# A minibinder along the edge of a streptococcal protein

The starting design was an 88-residue minibinder that laid its fourth strand alongside a strand of the target, followed a target loop with a loop of its own, and rested its first helix on a largely hydrophobic patch. The target was a ZmpA/ZmpB/ZmpC family metallo-endopeptidase-related protein from Streptococcus suis, possibly a single domain of it.

Target sequence: MTKENGVYTDFTSLLDAMKANPTGTFKLGANLYADEVQVGDVKAYMTDTFQGTLLGESNGNKYAIHNLKAPLFAKIDRATISGIDLKNVQISSA

Starting binder: SNYTVSAEVDENGNVYITIKEEDGKEEKEVDVQFDKVGDRYGQEKIKAKGSFPEAHKFLLLGQDEDVLEALESEDEDKIAEAVEDYLN

Predicted complex (target, then binder):
């Protein structure tokens, strides 16, 4: 039985869930804050390829991910990302 | 690697952007949809066919000021140029 992909209210839980099931469907249930995860000089928060569906809405509310300091995904392949707001993004280009 | 971009605006003002890798070896593309709600554009959907690095560029496309200005013009050539400049 595939794990049911639910509604996530913190960045760490969302990130862990996507890593565990990169083909799943994931919804935001609150505004998320990437500050929870320490990211040094890494390529992305999720270094495996994302092949799933990430939805920024649940229960009629639209949510955002704040404070990304690295790309959320290193690579996407046959992925769908819909309704996601990204705010205060600080990704270095060098 | 560079991207090649085309855009189509439908009769309702919704925008469908096709982004392809310049090397062209595979049928790989990212499709991005912006829907017009009133006088503003929201990025409704990103769908990738094939594997693409630097996924954040596609997620942030709708936040670039030049891309937003081009979307508001509803000019397919201006939109494609602004998106291409942003990505490259």

Backbone hydrogen bonds ran from binder I46, A48, G50, F52 and E54 to the stretch of target between A74 and I81. On the helix, binder A55, H56, L59 and L60 covered target P71, I76, I81, L86, V89 and I91, while binder Q63 hydrogen-bonded to the backbone of target L86.

All structures and binding outcomes here are computational predictions, and none was measured. A script chose the mutations, making each mutant from the best design so far, called the template. Mutations always refer to the binder.

## The strand and the helix face

The first mutant combined E44→M, K45→Y and A55→V. The backbone of E44 had hydrogen-bonded to target S82, K45 had leaned on target T80, and A55 had sat against target I76. Computed binding went down, and the binder had no dependable placement. Extra bulk may have crowded the strand or the helix, but the three effects could not be separated.

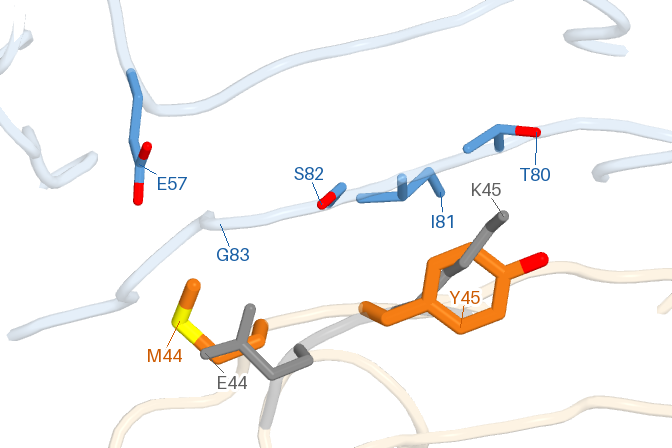
E44→M and K45→Y near target T80, I81, S82 and G83, with old side chains in gray, new ones in orange and target residues in blue. Dashes in these pictures mark polar contacts in a single prediction; a bond that most other predictions lack is treated as absent in the text.

L59→V shortened a helix residue that had nestled against target I81 and L86. Computed binding fell, leaving the pose uncertain. Valine has less reach than leucine and is less comfortable in a helix, and either could have loosened this hydrophobic contact.

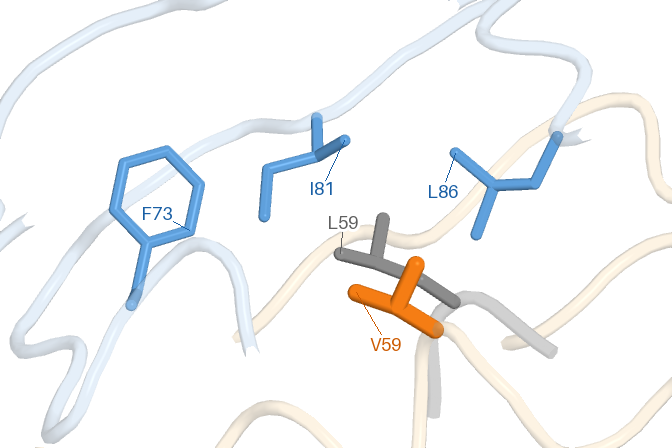
L59→V beside target F73, I81 and L86.

H56→L replaced the ring that had rested on target P71 and I91. This lowered computed binding, and no reliable complex emerged. Although both partners are nonpolar, histidine's flat shape may have suited them better than a branched, greasier side chain.

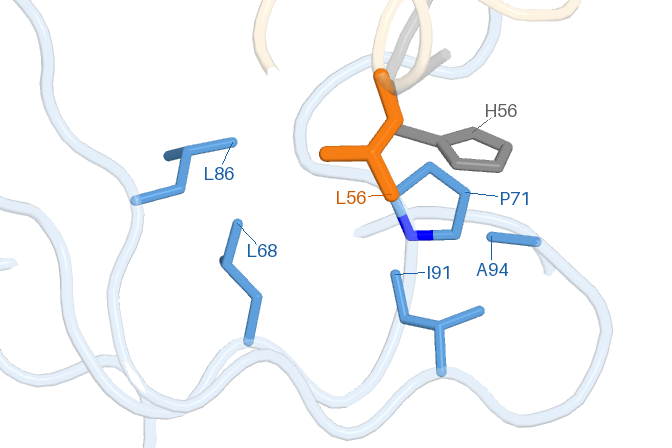
H56→L among target L68, P71, L86 and I91.

Next came K45→W, A48→Q and F52→E. K45 had touched target T80, A48 had fitted against target I76 while pairing with the backbone of R78 and A79, and F52 had made a backbone bond to target I76. Computed binding dropped, with no clear docking position. Glutamine may have been too large for alanine's place, though either companion mutation could have contributed.

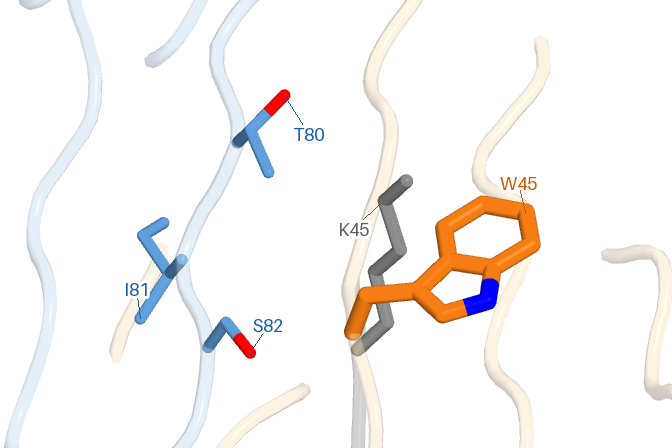
K45→W near target T80, I81 and S82, with the mutant laid onto the template's pose.

S51→N was paired with H56→L. The serine had lain against target K75 and D77, and the histidine against target P71 and I91. Computed binding went down and the placement became unreliable. Since H56→L had done this alone, the result said little about asparagine.

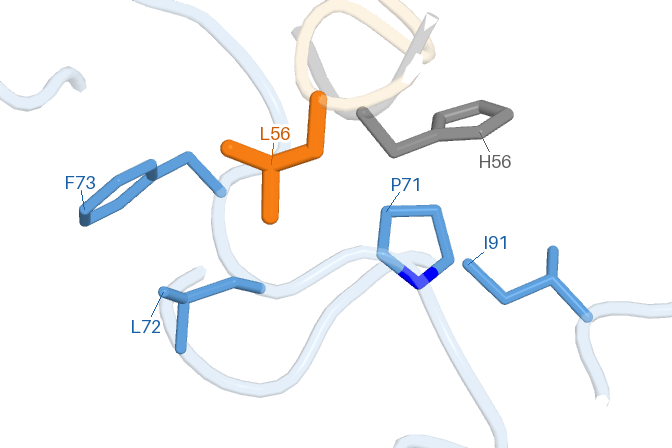
H56→L near target P71, L72, F73 and I91, overlaid on the template's pose.

K45→Q exchanged the lysine lying on target T80 for a neutral amide. Computed binding went up, and this mutant became the template. The glutamine kept the T80 contact and also reached target S82. Both target residues carry small hydroxyl side chains, so a shorter, uncharged polar partner plausibly suited them.

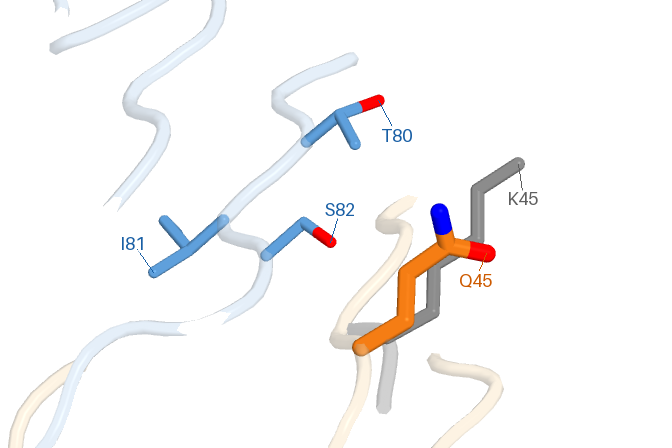
K45→Q alongside target T80, I81 and S82.

## The strand and the adjoining loop

A48→G and F52→L changed two residues that had met target I76, the first through packing and the second through its backbone. A48 had also paired with target R78 and A79. Computed binding fell sharply, and the pose was no longer trustworthy. Glycine removes a methyl group and makes a strand more flexible, while the lost phenyl ring may have supported the binder's loop. Either could have been responsible.

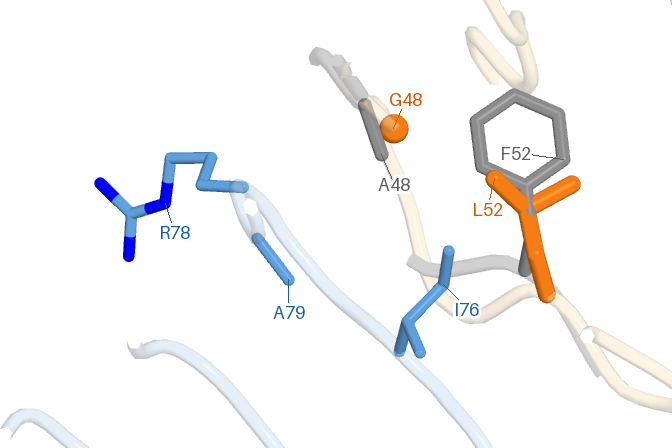
A48→G and F52→L near target I76, R78 and A79.

E44→M then appeared alone. In this template, the backbone of E44 had bonded to both target S82 and G83. Computed binding declined. The methionine kept the G83 bond but lost the one to S82, and binder Q45 came off target T80. The side chain may therefore have influenced how this part of the strand lay, even though its bonds came from the backbone.

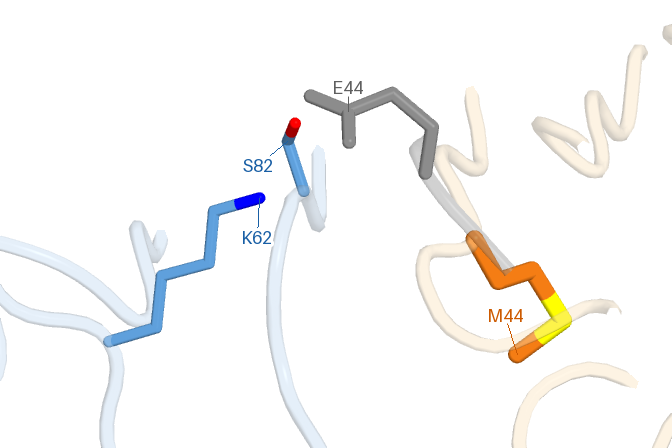
E44→M near target K62 and S82.

Another mutant carried Q43→D, F52→D and A55→W. Q43 had only grazed target I84, F52 had held its backbone bond to target I76, and A55 had tucked against target F73 and I76. Computed binding went down. The binder shifted, with W55 now on target K75 and I76, D43 brushing target G83, and D52 just reaching target A74. The backbone bond at position 52 disappeared, as did those from binder E44 to target S82 and G83 and from binder A48 to target A79. Tryptophan may have levered the strands apart, although the aspartates could share the blame.

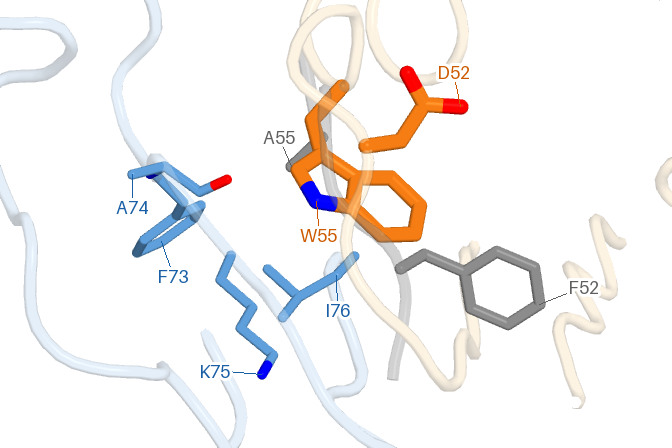
A55→W and F52→D beside target F73, A74, K75 and I76.

E44→S, G50→Y and L60→E spanned the strand, loop and helix. E44 had bonded to target S82 and G83, G50 to the backbone of target R78, and L60 had covered target L86 and V89. Computed binding weakened, with no settled pose. A charge against that hydrophobic pair would probably be costly, and the loop may have needed glycine's flexibility, but neither idea was tested alone.

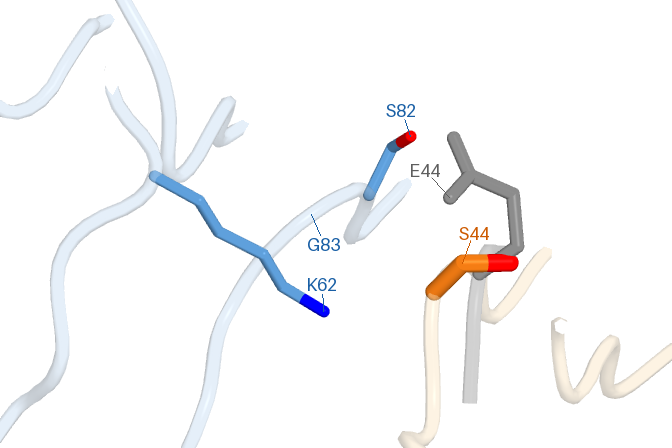
E44→S near target K62, S82 and G83.

A48→V, F52→W and L60→Q came together. A48 and F52 had lined the target's I76–A79 segment, and L60 had lain on target L86 and V89. There was a large drop in computed binding, and the binder could not be placed with confidence. Crowding near target I76, a more polar helix face, or both might explain it.

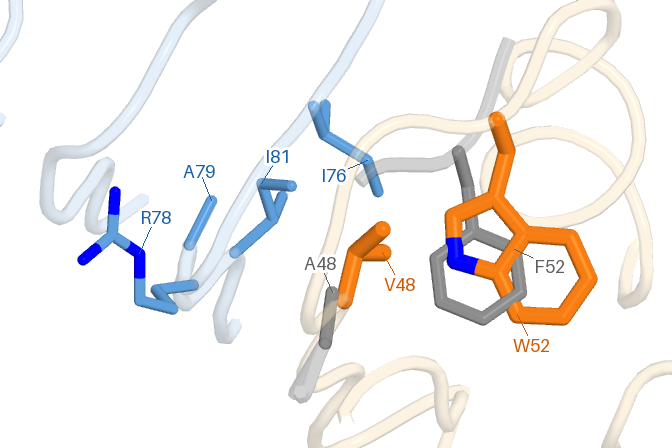
A48→V and F52→W near target I76, R78, A79 and I81, superimposed on the template's pose.

A48→Q, P53→E and H56→L formed the next set. A48 had packed against target I76 and paired with R78 and A79, P53 had skimmed target A74 and K75, and H56 had rested on target P71. Computed binding went down steeply, again without a credible pose. The set included a histidine replacement already unfavorable alone, so it gave no separate verdict on positions 48 or 53.

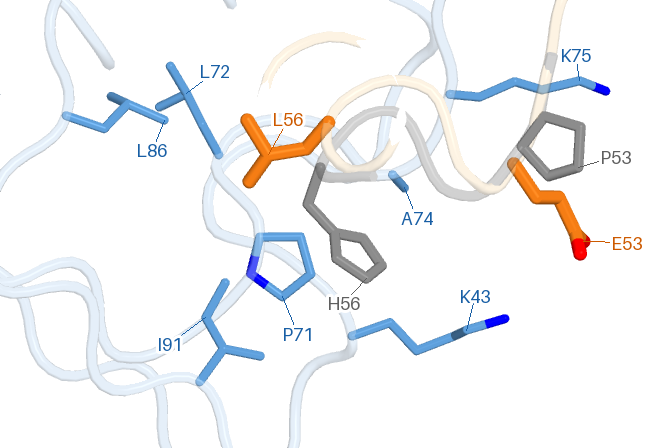
H56→L and P53→E near target P71, A74, K75 and I91, shown on the template's pose.

## Side chains along the paired strand

I46→V trimmed one carbon from a residue whose backbone had paired with target I81. Computed binding rose, and the valine was carried forward. The same backbone pairing remained, so the contacts did not explain the gain. Both residues suit strands, and the smaller one may simply have fitted more easily.

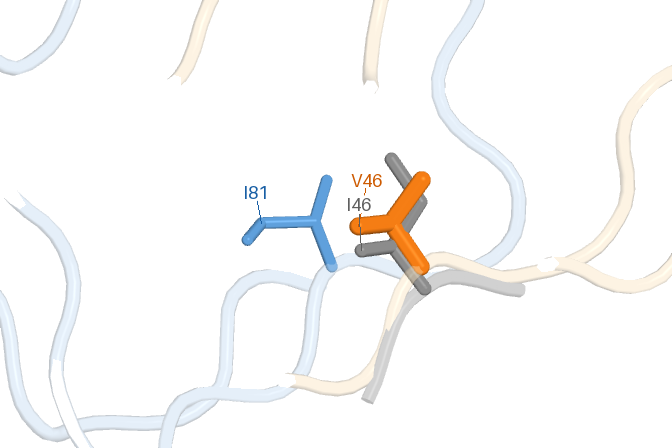
I46→V opposite target I81.

Q45→I put a hydrophobic side chain where glutamine had spanned target T80 and S82. Computed binding decreased. Isoleucine touched only S82, binder K47 took over the T80 contact, and binder G50 lost its backbone bond to target R78. A flexible amide seemed a better match for these hydroxyls than a rigid, branched hydrocarbon.

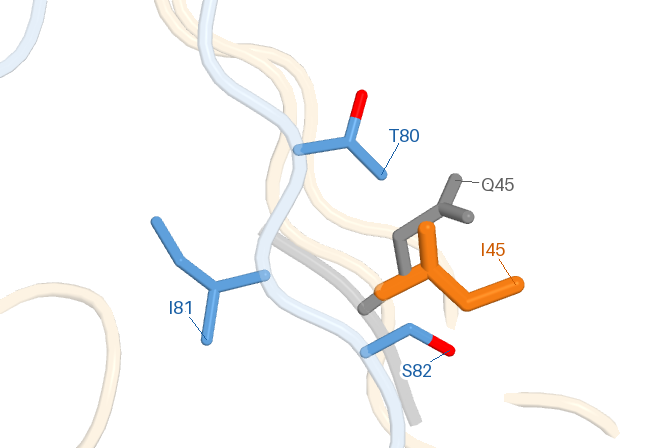
Q45→I beside target T80, I81 and S82.

Q43→I altered a residue that had made only glancing contact with target I84. Computed binding went down. The isoleucine came marginally close to target K62, G83 and I84, and these faint contacts offered no clear explanation.

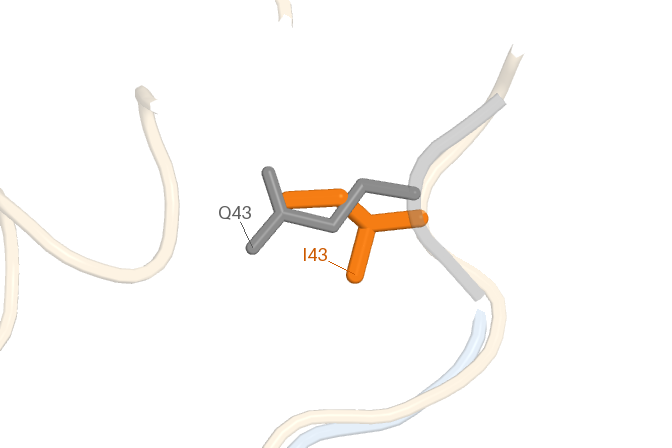
Q43→I, with no target residue close enough to be drawn.

K47→Y replaced a lysine that had just brushed target A79 and T80. The result was a steep fall in computed binding. The tyrosine lay against target R78, while the backbone bond between R78 and binder G50 disappeared. Aromatic rings often pack well with arginine, but here that contact may have come at the expense of backbone pairing.

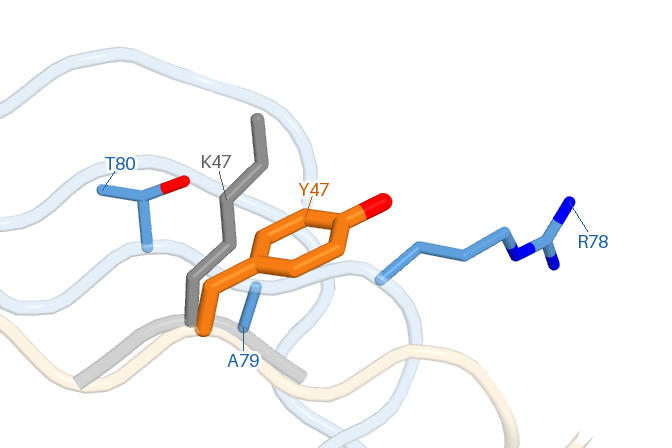
K47→Y next to target R78, A79 and T80.

## The margins of the interface

G42→E, Q43→M and P53→M were introduced together. G42 had had no lasting target contact, Q43 had grazed target I84, and P53 had lightly touched target A74 and K75. Computed binding went up, and all three entered the template. E42 formed a salt bridge with target K62, M53 packed against target K75, and M43 remained peripheral. The charge pair and methionine's contact with the long lysine side chain may have outweighed the loss of backbone bonds from binder A48 to target R78 and from binder E54 to target A74. No mutation could be credited individually.

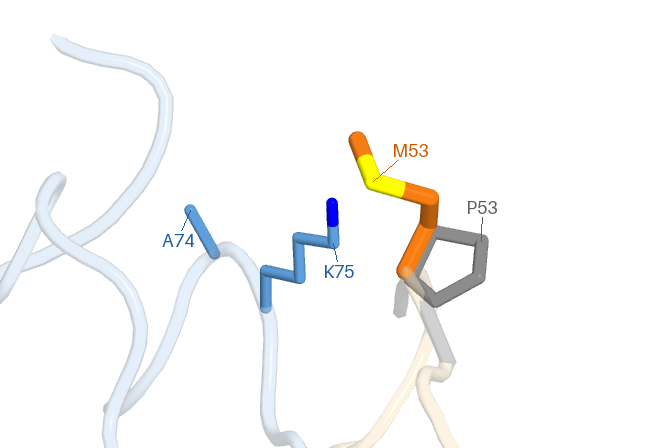
P53→M beside target A74 and K75.

T18→S changed a residue on the binder's second strand that had no steady contact with the target. Computed binding stayed about the same, and the template kept its threonine. Serine made no steady contact either, as might be expected for a conservative change outside the interface.

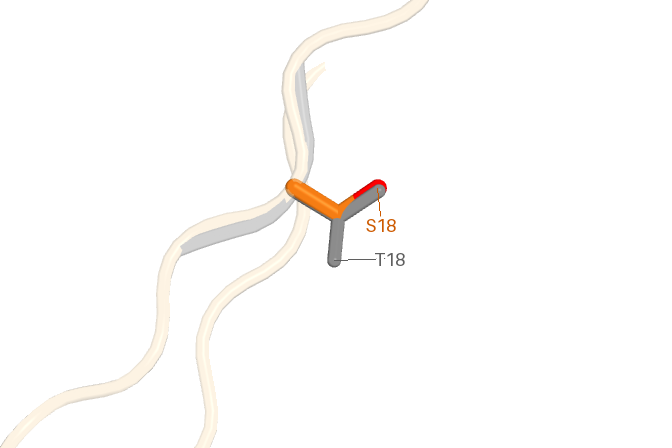
T18→S, with no target residue within drawing range.

E54→D and L61→M altered the loop and helix. E54 had by then only skimmed target A74, and L61 had had no consistent target partner. Computed binding increased, and both were kept. Neither new residue touched the target steadily, so the contacts left the gain unexplained. An indirect effect on the binder's own shape was possible.

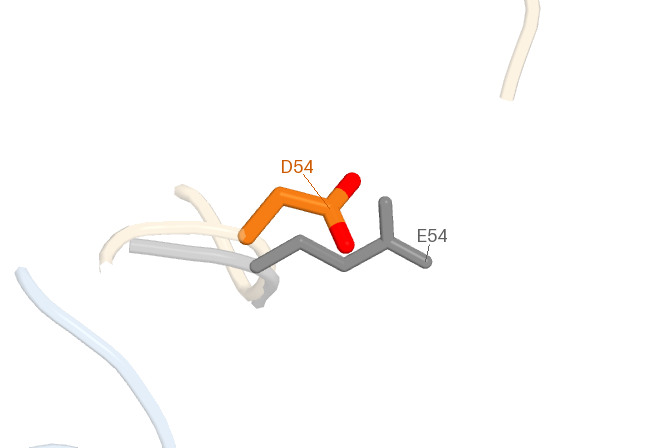
E54→D, with no target residue near enough to show.

## The whole interface

That mutant was the best design overall, with a confidently predicted interface and computed binding far above the start. It carried G42→E, Q43→M, K45→Q, I46→V, P53→M, E54→D and L61→M, and its Q45 now hydrogen-bonded to target S82.

Final binder: SNYTVSAEVDENGNVYITIKEEDGKEEKEVDVQFDKVGDRYEMEQVKAKGSFMDAHKFLLMGQDEDVLEALESEDEDKIAEAVEDYLN

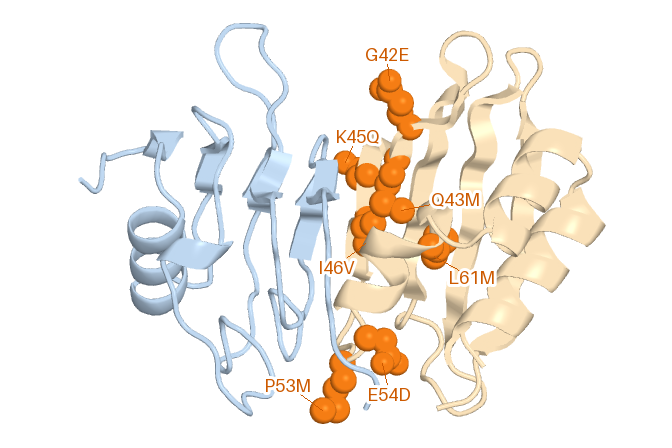
The final complex, with the target in pale blue, the binder in pale orange and side chains that differ from the start as orange spheres.

The predictions favor a binder that preserves backbone pairing from positions 44, 46, 48, 50 and 52 to target G83, I81, A79, R78 and I76. Along the strand, they prefer glutamate over methionine at 44, glutamine at 45 facing target T80 and S82, and valine over isoleucine at 46. On the helix, they favor H56 against target P71 and leucines at 59 and 60 over target I81, L86 and V89, with Q63 bonding to the backbone of L86.

Some preferences rest only on combined mutations: small alanines at 48 and 55 beside target I76, G50 and F52 in the loop, the leucine at 60, an acid at 42 opposite target K62, and methionine at 53 against target K75. Within those limits, the predictions argue against bulk near target I76 and polar replacements over the hydrophobic patch. Single mutants also count against isoleucine at 43 or 45, tyrosine at 47, leucine at 56 and valine at 59.